Client: The target is a bacterial polyketide cyclase/dehydrase, with this sequence: MSKVSMSTRIDASANQVWKVLSDFNGIPVFVDAFEKSTMEGLGVGAVRSLTLKSGGPPIVEKLERIDELAKTLSYSIVTSPLPLKDYFSTVEVIDLGSGQCEVKWYSTFEPKDVPEAEAVKIVEGVYTGGFEGLKKLFGAKLLK

The starting antibody Fv, its heavy chain (HC) and light chain (LC) each numbered sequentially, is: VH: QVQLLESGAVLARPGTSVKISCKASGFTLTKRVMHWVKQRPGQGLEWIGGNDAGDGETMYDPKFQGRVTITADTSTSTVFMELSSLRSEDTAVYYCARRQAISLDYWGQGTLVTVSS VL: DIQMTQSPSSLSASVGDRVTITCKASQDIRKLLSWYQQKPEKAPKSLIYYADALEDGVPSRFSGSGSGTDYTLTISSLQPEDFATYYCLQPGWDTLTFGGGTKVEIK

Co-folded model of the target and the binder:
């Protein structure tokens, strides 16, 4: 079982950051690798289909858990071109007070036809890109 | 607590320049983008430009034809907007505002600039 | 450049009425839209961010909705203090763009 766990600080309130993160179909707003998302269903059990800017088959993911009080959301991959299987991921927002929060993003998975180190790098790259997108969104940079 | 305090009202002649200020308190200026917004009497809100004091990036609405200059002084936590070659249609209230995420969460009280011949 | 079309430009309403104001973007803005209230001689006040999230202290009679290109601000039961001009703002795609405004007047 391979694992990735990463975190970052965001200079915005936990409520503001959670509002964006809890919008399951809204992930392209802070993950630049995605062109668009379409979703079937609402709440737990909803399935999003993520179109990559690079092209190719979409990443299809299912919402497995959402807890508004704990500010946690978990999801799994249904189908994906990524070399991963049994992917299960959780995003958590922790209130740090003083208009700041911490975002934790962690997962378990198995490599699919690649070395573990390569699979880990891919997942870490996705989380790094997502954190940079959140910092840009909440850091108030002008978007291009 | 966040506060944006703008400089006082200005009476100016056409063809001259005005420089107005926005003093920020309650946050670190280099961690936020500051914007300037124009409102002519009885009209809507119009974005002028923005400045990121942290990296020096500035962006302007093309409608101002290079007549506007937005600067920041981080040592005094102050943002400035200078508007040159003033015209009668520049008579307006000018607001500074702080960007927080995807909104302008705090606004200055506005600076009335009156351009009269 | 993203264009924001806000409608209506003005409306007359009575206390207790349901008021609906719309903004339409020229392209998908992914819920990157905020709503502002401005009373005469005052700075605008932020009401809603991310299309439907209320700012702290904003009464629950205000709500936002929408996705893609079409967004709506609703006041479920208009109060005397709600007579104002309302603006949407699209921040951060290419430039910041305000809608033209909707003046809500007493009937």
């Amino acid at each position: 079982m391979s694992k990735v766990s990463m975190s970052t600080r965001i200079d915005a309130s936990a409520n503001q950051v959670w509002k964006v993160l809890s919008d399951f179909n809204g992930i392209p707003v802070f993950v630049d690798a995605f062109e668009k998302s379409t979703m079937e269903g609402l709440g737990v059990g909803a399935v999003r289909s993520l179109t990559l800017k690079s092209g190719g088959p979409p990443i299809v993911e299912k919402l497995e858990r959402i807890d508004e009080l704990a500010k946690t959301l978990s999801y799994s991959i249904v189908t994906s071109p990524l070399p991963l299987k049994d992917y299960f991921s959780t995003v958590e927002v922790i209130d740090l007070g003083s208009g700041q929060c911490e975002v934790k993003w962690y997962s378990t998975f198995e490599p699919k036809d690649v070395p573990e180190a390569e699979a880990v790098k891919i997942v870490e790259g996705v989380y790094t890109g997502g954190f940079e997108g959140l910092k840009k969104l909440f850091g108030a940079k002008l978007l291009k | 607590q966040v506060q944006l305090l703008e400089s006082g009202a200005v009476l100016a002649r056409p063809g001259t320049s005005v420089k107005i200020s926005c003093k920020a308190s309650g946050f670190t200026l280099t961690k936020r983008v500051m914007h300037w917004v124009k409102q002519r009497p009885g009209q809507g809100l119009e974005w002028i430009g923005g400045n990121d004091a942290g990296d020096g990036e500035t962006m302007y609405d093309p409608k101002f034809q290079g007549r506007v200059t937005i600067t920041a002084d981080t040592s005094t936590s102050t943002v400035f907007m200078e508007l040159s070659s003033l015209r009668s249609e520049d008579t307006a209230v000018y607001y500074c505002a702080r960007r927080q995420a995807i909104s302008l969460d705090y606004w200055g009280q506005g600076t009335l600039v009156t351009v009269s011949s | 450049d993203i264009q924001m079309t806000q409608s209506p430009s003005s409306l007359s309403a009575s206390v207790g009425d349901r008021v609906t104001i719309t903004c339409k973007a020229s392209q998908d803005i992914r819920k990157l839209l905020s709503w502002y209230q401005q009373k005469p001689e005052k700075a605008p006040k932020s009401l809603i961010y991310y299309a439907d999230a209320l700012e702290d202290g904003v009464p629950s009679r205000f709500s936002g909705s929408g996705s893609g290109t079409d967004y709506t601000l609703t006041i479920s039961s208009l109060q005397p203090e709600d007579f104002a001009t309302y603006y949407c703002l699209q921040p951060g795609w290419d430039t910041l763009t305000f809608g033209g405004g909707t003046k809500v007047e007493i009937k």

Consultant: Every structure and outcome here is a computed prediction, not a laboratory measurement.

Client: How do HC valine 33 to phenylalanine and HC arginine 99 to threonine affect the bound state?

Consultant: They are predicted to stabilise it, so this design becomes the template. In CDR-H1, Phe33 keeps valine's packing against target Lys141 and Leu142 and adds a backbone hydrogen bond with Ala140. In CDR-H3, Arg99 only grazes that stretch, whereas Thr99 rests against Ala140. Removing a positive charge near Lys141 may help, though either edit could be responsible. LC Tyr49 loses contact with target Lys19.

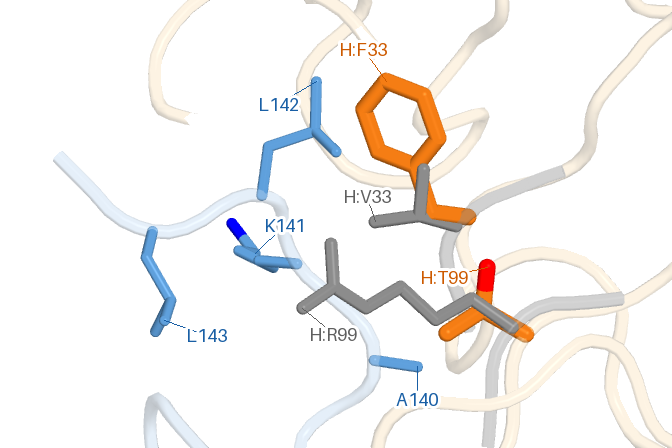
HC valine 33 to phenylalanine and arginine 99 to threonine by target Ala140 to Leu143, with old side chains gray, new ones orange and target residues blue. Dashes in these pictures mark polar contacts in a single prediction; the discussion ignores those that don't recur across predictions.

Client: Could HC glutamine 100 to alanine, LC arginine 30 to glutamine and LC tyrosine 50 to arginine boost binding?

Consultant: No, they likely reduce it sharply, and the template stays. No reliable bound arrangement emerges, so I can only describe what is at stake. HC Gln100 hydrogen-bonds to the target backbone at Asp11, and LC Arg30 does so at Pro28 and Glu35. LC Tyr50, in CDR-L2, lies against target Val20 and Asp23 and hydrogen-bonds to the latter.

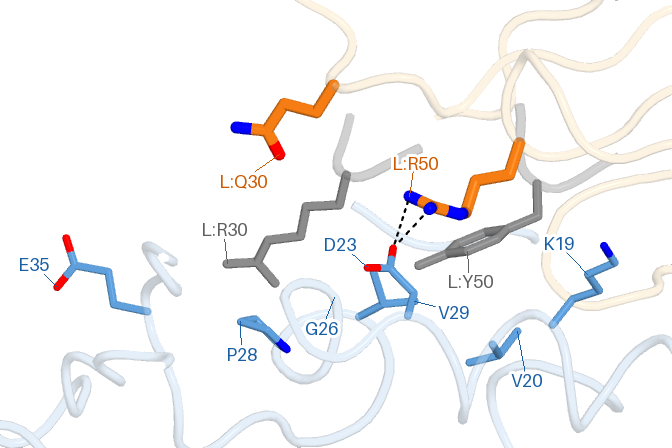
LC tyrosine 50 to arginine and arginine 30 to glutamine, with target Val20, Asp23, Pro28, Val29 and Glu35.

Client: Rate HC aspartate 55 to serine with LC leucine 32 to isoleucine.

Consultant: Harmful to binding, most likely, so neither is kept. Asp55 in CDR-H2 forms a salt bridge with target Lys141, which the neutral serine hardly reaches. LC Ile32 packs against target Val29 and Leu143 just as leucine does, making the lost charge pair the likelier cause.

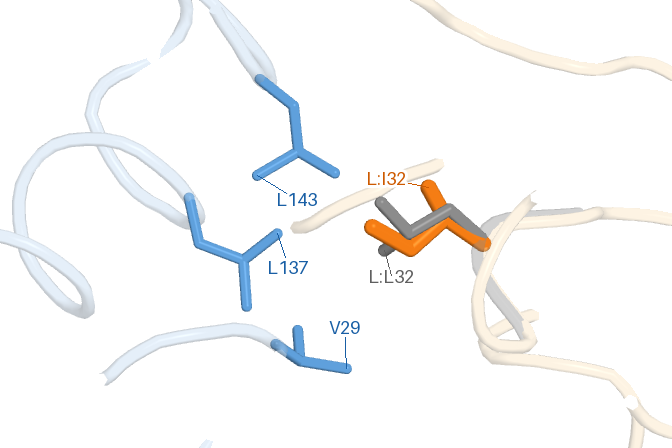
LC leucine 32 to isoleucine, with target Val29, Leu137 and Leu143.

Client: How would binding shift with HC threonine 99 to phenylalanine, LC arginine 30 to lysine and LC leucine 96 to methionine?

Consultant: It would probably strengthen, and all three enter the template. HC Phe99 packs on target Gly139 instead of Ala140; lacking a side chain, glycine lets a ring approach the backbone. Nearby, HC Arg32 and Ile102 gain hydrogen bonds to the backbone of target Phe138 and Leu137, respectively, and LC Tyr50 reaches Val29.

LC Lys30 keeps arginine's bond to target Glu35 but only packs on Pro28. LC Met96 gives up target Leu142, and HC Asp52 loses its salt bridge with Lys141. The closer backbone fit may outweigh these losses.

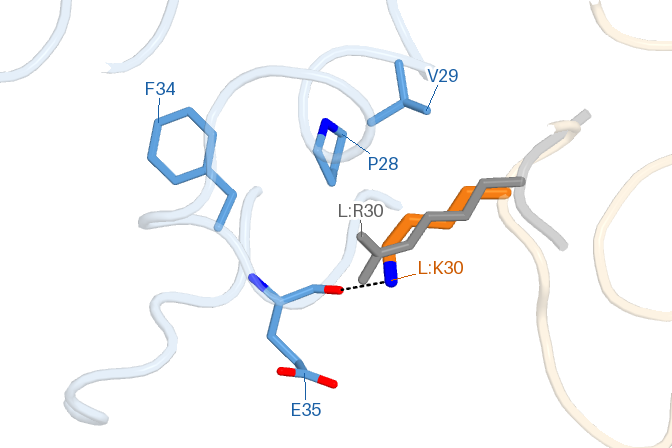
LC arginine 30 to lysine, with target Pro28, Val29, Phe34 and Glu35.

Client: How does a design with HC phenylalanine 99 to threonine and LC tyrosine 50 to tryptophan compare with the template?

Consultant: It is predicted to bind far more weakly and is set aside. Trp50 reproduces tyrosine's contacts, including the hydrogen bond to target Asp23. Thr99, however, only brushes Gly139, and the backbone bonds from HC Arg32 and Ile102 disappear, although HC Asp52 regains its salt bridge. That suggests the ring at 99 supports its neighbours, without clearing tryptophan of blame.

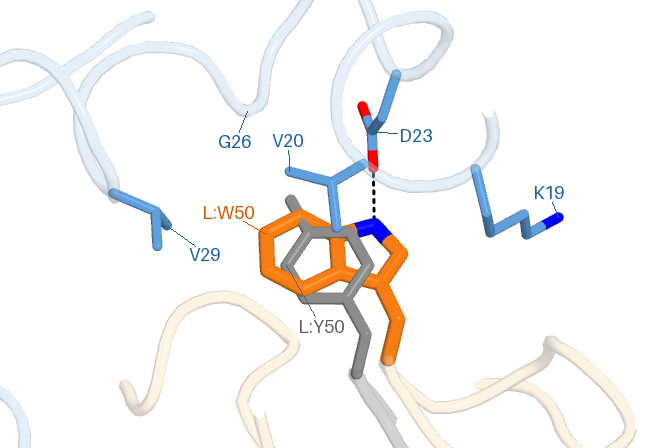
LC tyrosine 50 to tryptophan, with target Lys19, Val20, Asp23 and Val29.

Client: What is the impact of LC alanine 53 to tyrosine and LC glycine 92 to glutamate?

Consultant: The modelled complex is strongly destabilised, so the template stands. Tyr53 packs on target Lys19 as alanine does, and Glu92 in CDR-L3 loses glycine's faint touch on Leu143. Elsewhere, LC Tyr49 leaves target Gln16 and HC Arg32 loses its bond to Phe138. Added bulk may displace the binder, but the contacts don't fully explain so large a drop.

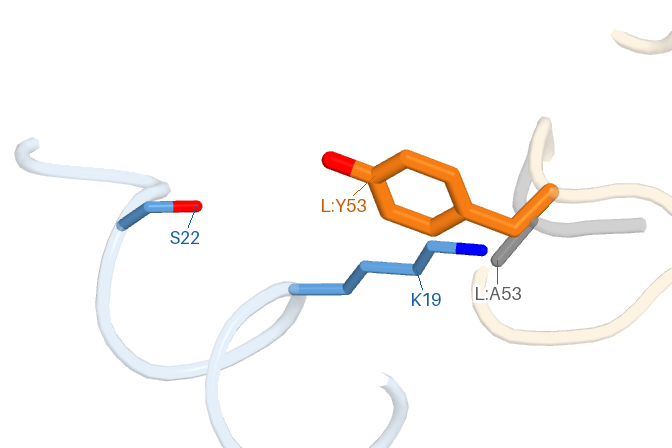
LC alanine 53 to tyrosine, with target Lys19 and Ser22.

Client: Could LC leucine 32 to lysine, tyrosine 50 to asparagine and glycine 92 to glutamate improve affinity?

Consultant: No, expected affinity falls steeply, and none is retained. The complex is too uncertain to read new contacts from. Lysine puts a charge where Leu32 meets hydrophobic target Val29, and asparagine is probably too small to cover Lys19, Val20, Asp23 and Val29 as Tyr50 does. Gly92 has little contact to lose.

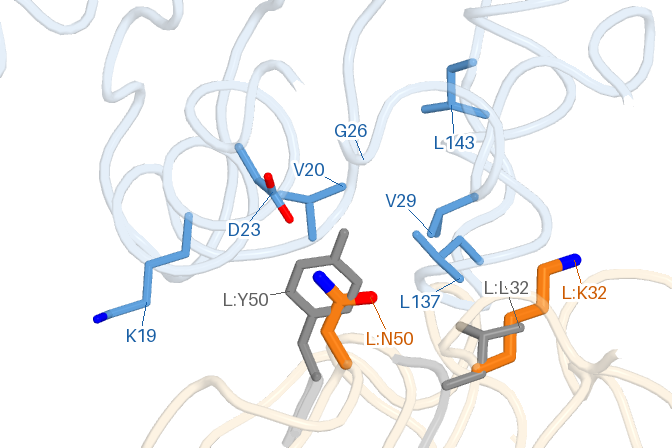
LC tyrosine 50 to asparagine and leucine 32 to lysine, with target Lys19, Val20, Asp23, Val29 and Leu137.

Client: How do you rate HC alanine 101 to isoleucine, LC lysine 31 to leucine and LC glycine 92 to arginine?

Consultant: Very harmful, most likely, and the template is unchanged. Again no dependable placement is found. HC Ala101 nestles against target Gln16 and Phe138, where a branched side chain may not fit. Leucine cannot replace the salt bridge from LC Lys31 to target Asp23, and Arg92 adds bulk and charge near Leu143. Any of these could contribute.

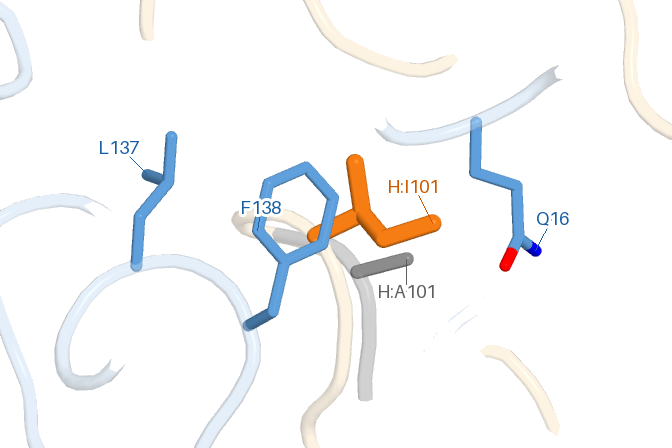
HC alanine 101 to isoleucine, with target Gln16, Leu137 and Phe138.

Client: What would happen to binding with HC alanine 101 to proline and isoleucine 102 to serine?

Consultant: It would likely weaken greatly, with no credible bound structure, so both are dropped. In the template, these CDR-H3 residues meet target Gln16, Phe138 and Leu137, and Ile102 also pairs its backbone with that of Leu137. Proline could distort the loop, while serine removes hydrophobic surface suited to a leucine partner.

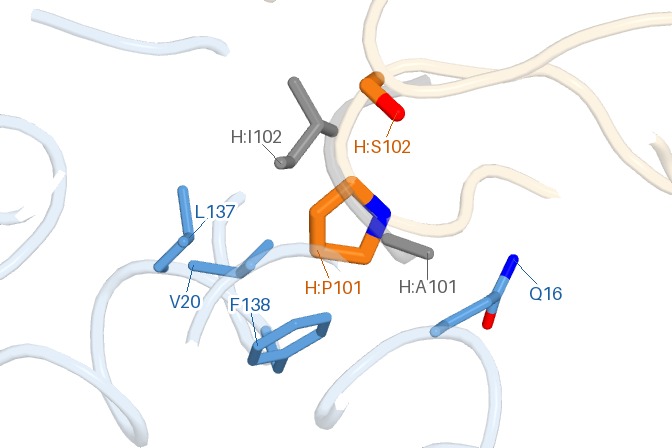
HC alanine 101 to proline and isoleucine 102 to serine, with target Gln16, Val20, Leu137 and Phe138.

Client: Describe how HC phenylalanine 99 to tyrosine plus LC tyrosine 50 to arginine compares with the template.

Consultant: Predicted binding is much weaker, and we keep the template. Tyr99 stays on target Gly139 and adds a hydrogen bond to the Leu137 backbone, though HC Arg32 loses its bond to Phe138. Arg50 forms a salt bridge with target Asp23 and still touches Val20, but gives up Lys19 and Val29. I suspect the charge pair cannot make up for the ring's broad coverage.

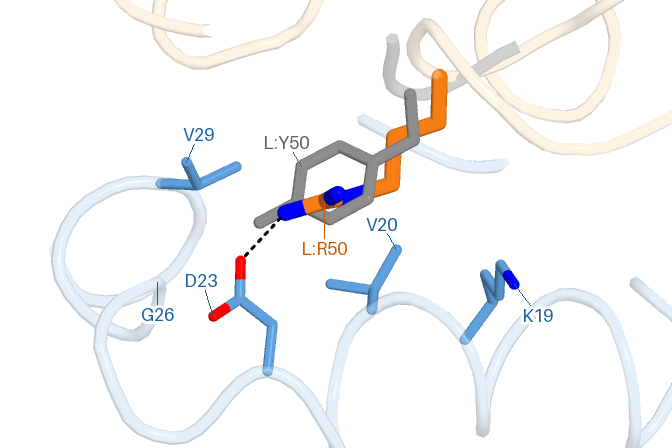
LC tyrosine 50 to arginine, with target Lys19, Val20, Asp23 and Val29.

Client: What do LC tyrosine 50 to isoleucine and aspartate 52 to asparagine do to the bound state?

Consultant: They are computed to destabilise it severely and are not carried forward. Ile50 packs on target Val29 and Leu137, abandoning Lys19, Val20 and Asp23. Asn52 hydrogen-bonds to Asp23, where aspartate has no lasting contact, but that apparently does not compensate. The heavy chain gains contact with target Lys141 while losing some with Asp11, Gln16 and Phe138.

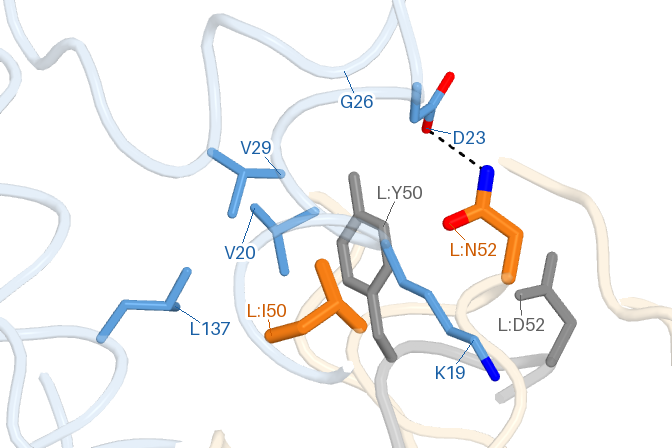
LC tyrosine 50 to isoleucine and aspartate 52 to asparagine, with target Lys19, Val20, Asp23, Val29 and Leu137.

Client: Could HC phenylalanine 99 to tyrosine with LC lysine 30 to glutamine strengthen binding?

Consultant: Yes, it likely does, and this becomes the template. Tyr99 keeps target Gly139, packs on Leu137 and hydrogen-bonds to its backbone, as a ring bearing a hydroxyl can. LC Gln30 retains target Val29 but loses Pro28 and Glu35, and LC Tyr50 slips off Val29. The new contacts point to Tyr99, though it is not tested alone. They also make Arg50 the likelier culprit in the earlier Tyr99 design.

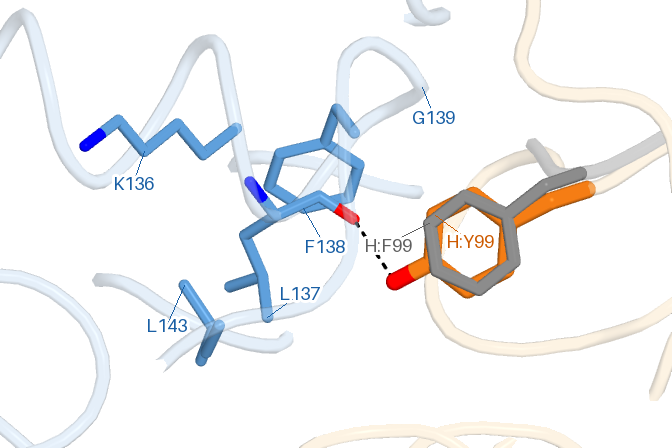
HC phenylalanine 99 to tyrosine, with target Lys136, Leu137, Phe138 and Gly139.

Client: Rate HC glutamine 100 to asparagine together with LC tyrosine 50 to lysine.

Consultant: Most likely very damaging, so the template holds. The complex cannot be placed with confidence. The shorter asparagine may not reach target Gln16, to which Gln100 hydrogen-bonds. Lysine could in principle pair with target Asp23, but has no flat ring to lay against Lys19 and Val20.

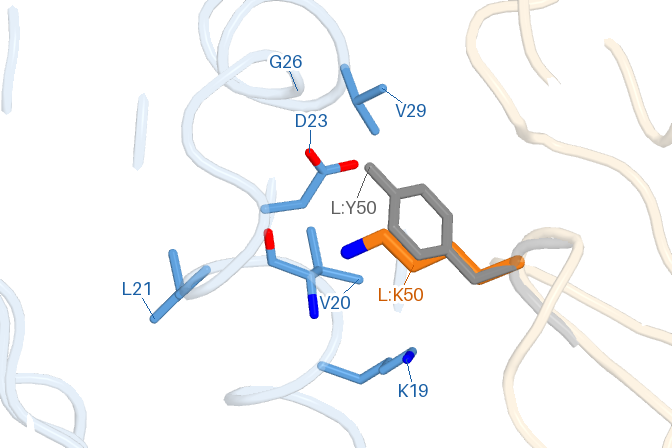
LC tyrosine 50 to lysine, laid onto the earlier design's pose, with target Lys19, Val20, Asp23 and Val29.

Client: How would binding respond to HC phenylalanine 33 to leucine and LC aspartate 94 to glutamate?

Consultant: It would probably not shift, and the template remains. Leu33 keeps the packing on target Lys141 and adds Leu142, suggesting that this position needs no aromatic ring. Glu94 just reaches target Leu143 and Lys144, where aspartate has no stable contact. Against that, HC Lys31 loses its salt bridge to target Asp11, and HC Tyr99 its packing on Leu137.

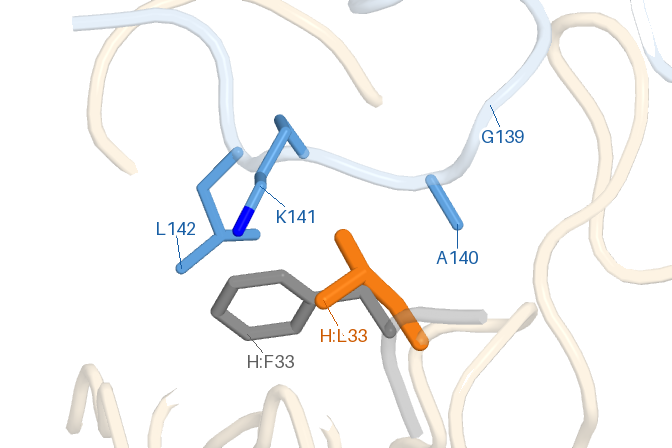
HC phenylalanine 33 to leucine, with target Gly139, Ala140, Lys141 and Leu142.

Client: How does a design with HC arginine 32 to asparagine and LC tyrosine 49 to aspartate compare?

Consultant: It is expected to bind far less tightly and is not adopted. Arg32 hydrogen-bonds to the target backbone at both Asp11 and Phe138, while the short asparagine merely skims Ala140. Framework residue Tyr49 packs on target Gln16, but aspartate only grazes Lys19. HC Tyr99 also leaves Gly139, so both chains lose contact.

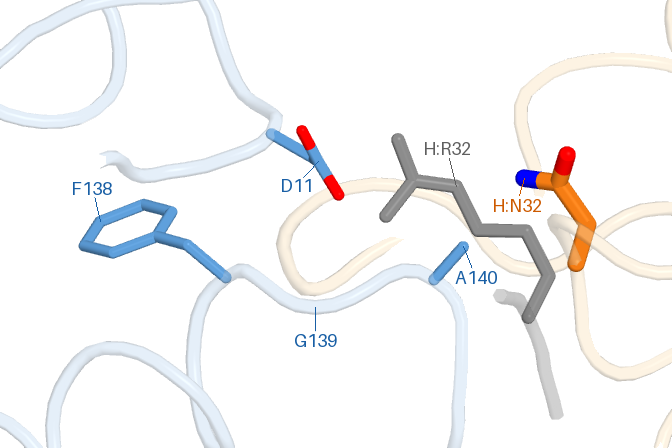
HC arginine 32 to asparagine, with target Asp11, Phe138, Gly139 and Ala140.

Client: How would you characterise the effect of HC arginine 32 to threonine and LC leucine 32 to arginine?

Consultant: The predicted bound state is greatly destabilised, so both are discarded. HC Thr32 loses arginine's backbone bonds and scarcely meets target Gly139, and HC Gln100 switches from Gln16 to Asp11. LC Arg32 makes more contact with target Val29 and Leu137 than leucine does, but brings a charge to a hydrophobic patch. Like asparagine, threonine seems too short to do HC Arg32's job.

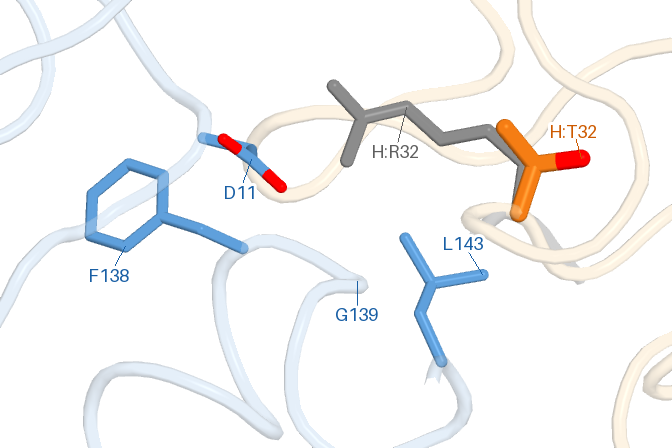
HC arginine 32 to threonine, with target Asp11, Phe138 and Gly139.

Client: Could HC methionine 59 to phenylalanine and tyrosine 99 to glutamine boost binding?

Consultant: No, they likely reduce it substantially, and neither is kept. Neither residue at 59 holds a contact. Gln99 preserves the hydrogen bond to target Leu137 but loses the packing on Leu137 and Gly139. HC Arg32 and Gln100 lose their bonds to target Phe138 and Gln16, and new polar contacts elsewhere apparently do not compensate. The ring at 99 seems to matter beyond its hydrogen bond.

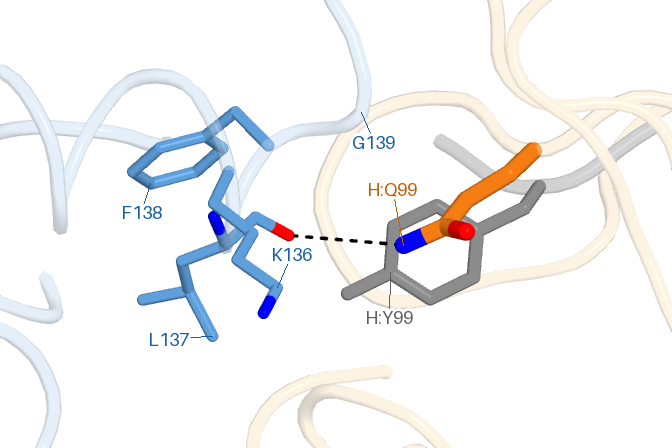
HC tyrosine 99 to glutamine, with target Lys136, Leu137, Phe138 and Gly139.

Client: Which design is best overall?

Consultant: The current template, carrying HC Phe33 and Tyr99 with LC Gln30 and Met96. It is predicted to bind far better than the start, through a confidently modelled interface. Its sequence is: VH: QVQLLESGAVLARPGTSVKISCKASGFTLTKRFMHWVKQRPGQGLEWIGGNDAGDGETMYDPKFQGRVTITADTSTSTVFMELSSLRSEDTAVYYCARYQAISLDYWGQGTLVTVSS VL: DIQMTQSPSSLSASVGDRVTITCKASQDIQKLLSWYQQKPEKAPKSLIYYADALEDGVPSRFSGSGSGTDYTLTISSLQPEDFATYYCLQPGWDTMTFGGGTKVEIK

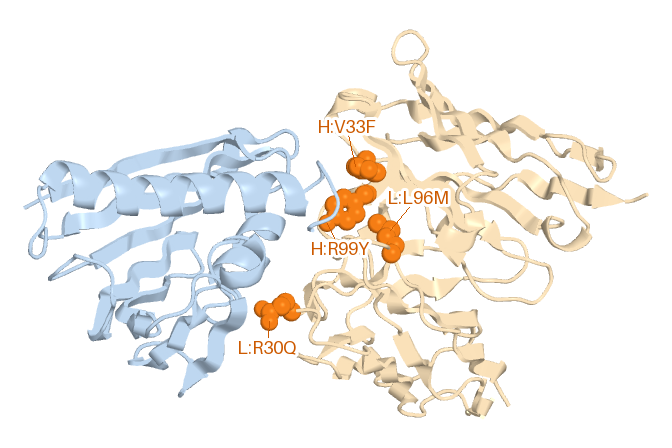
The whole final complex, with the target pale blue, the binder pale orange and side chains that differ from the start as orange spheres.

Client: What does this target want from a binder?

Consultant: The predictions favor a close fit along target Leu137 to Gly139. That means an aromatic ring at HC 99, preferably tyrosine, a small alanine at HC 101 and a hydrophobic isoleucine at HC 102. They also favor long hydrogen-bonding side chains, with HC Arg32 reaching the backbone of target Asp11 and Phe138, and HC Gln100 reaching Gln16.

On the target helix bearing Gln16, Lys19 and Val20, they favor LC Tyr49 and Tyr50 with a small Ala53, and Tyr50 also bonds to Asp23. Opposite charges complete the interface: HC Lys31 with target Asp11, HC Asp55 with Lys141, and LC Lys31 with Asp23. HC 33 appears to accept phenylalanine or leucine, and LC 30 seems not to need a charge.

They disfavor replacing LC Tyr50, shortening HC Arg32, removing the ring at HC 99, breaking the HC Asp55 salt bridge, and putting charges at LC 32 or 92. Because every design combines edits, these preferences for individual positions remain inferences.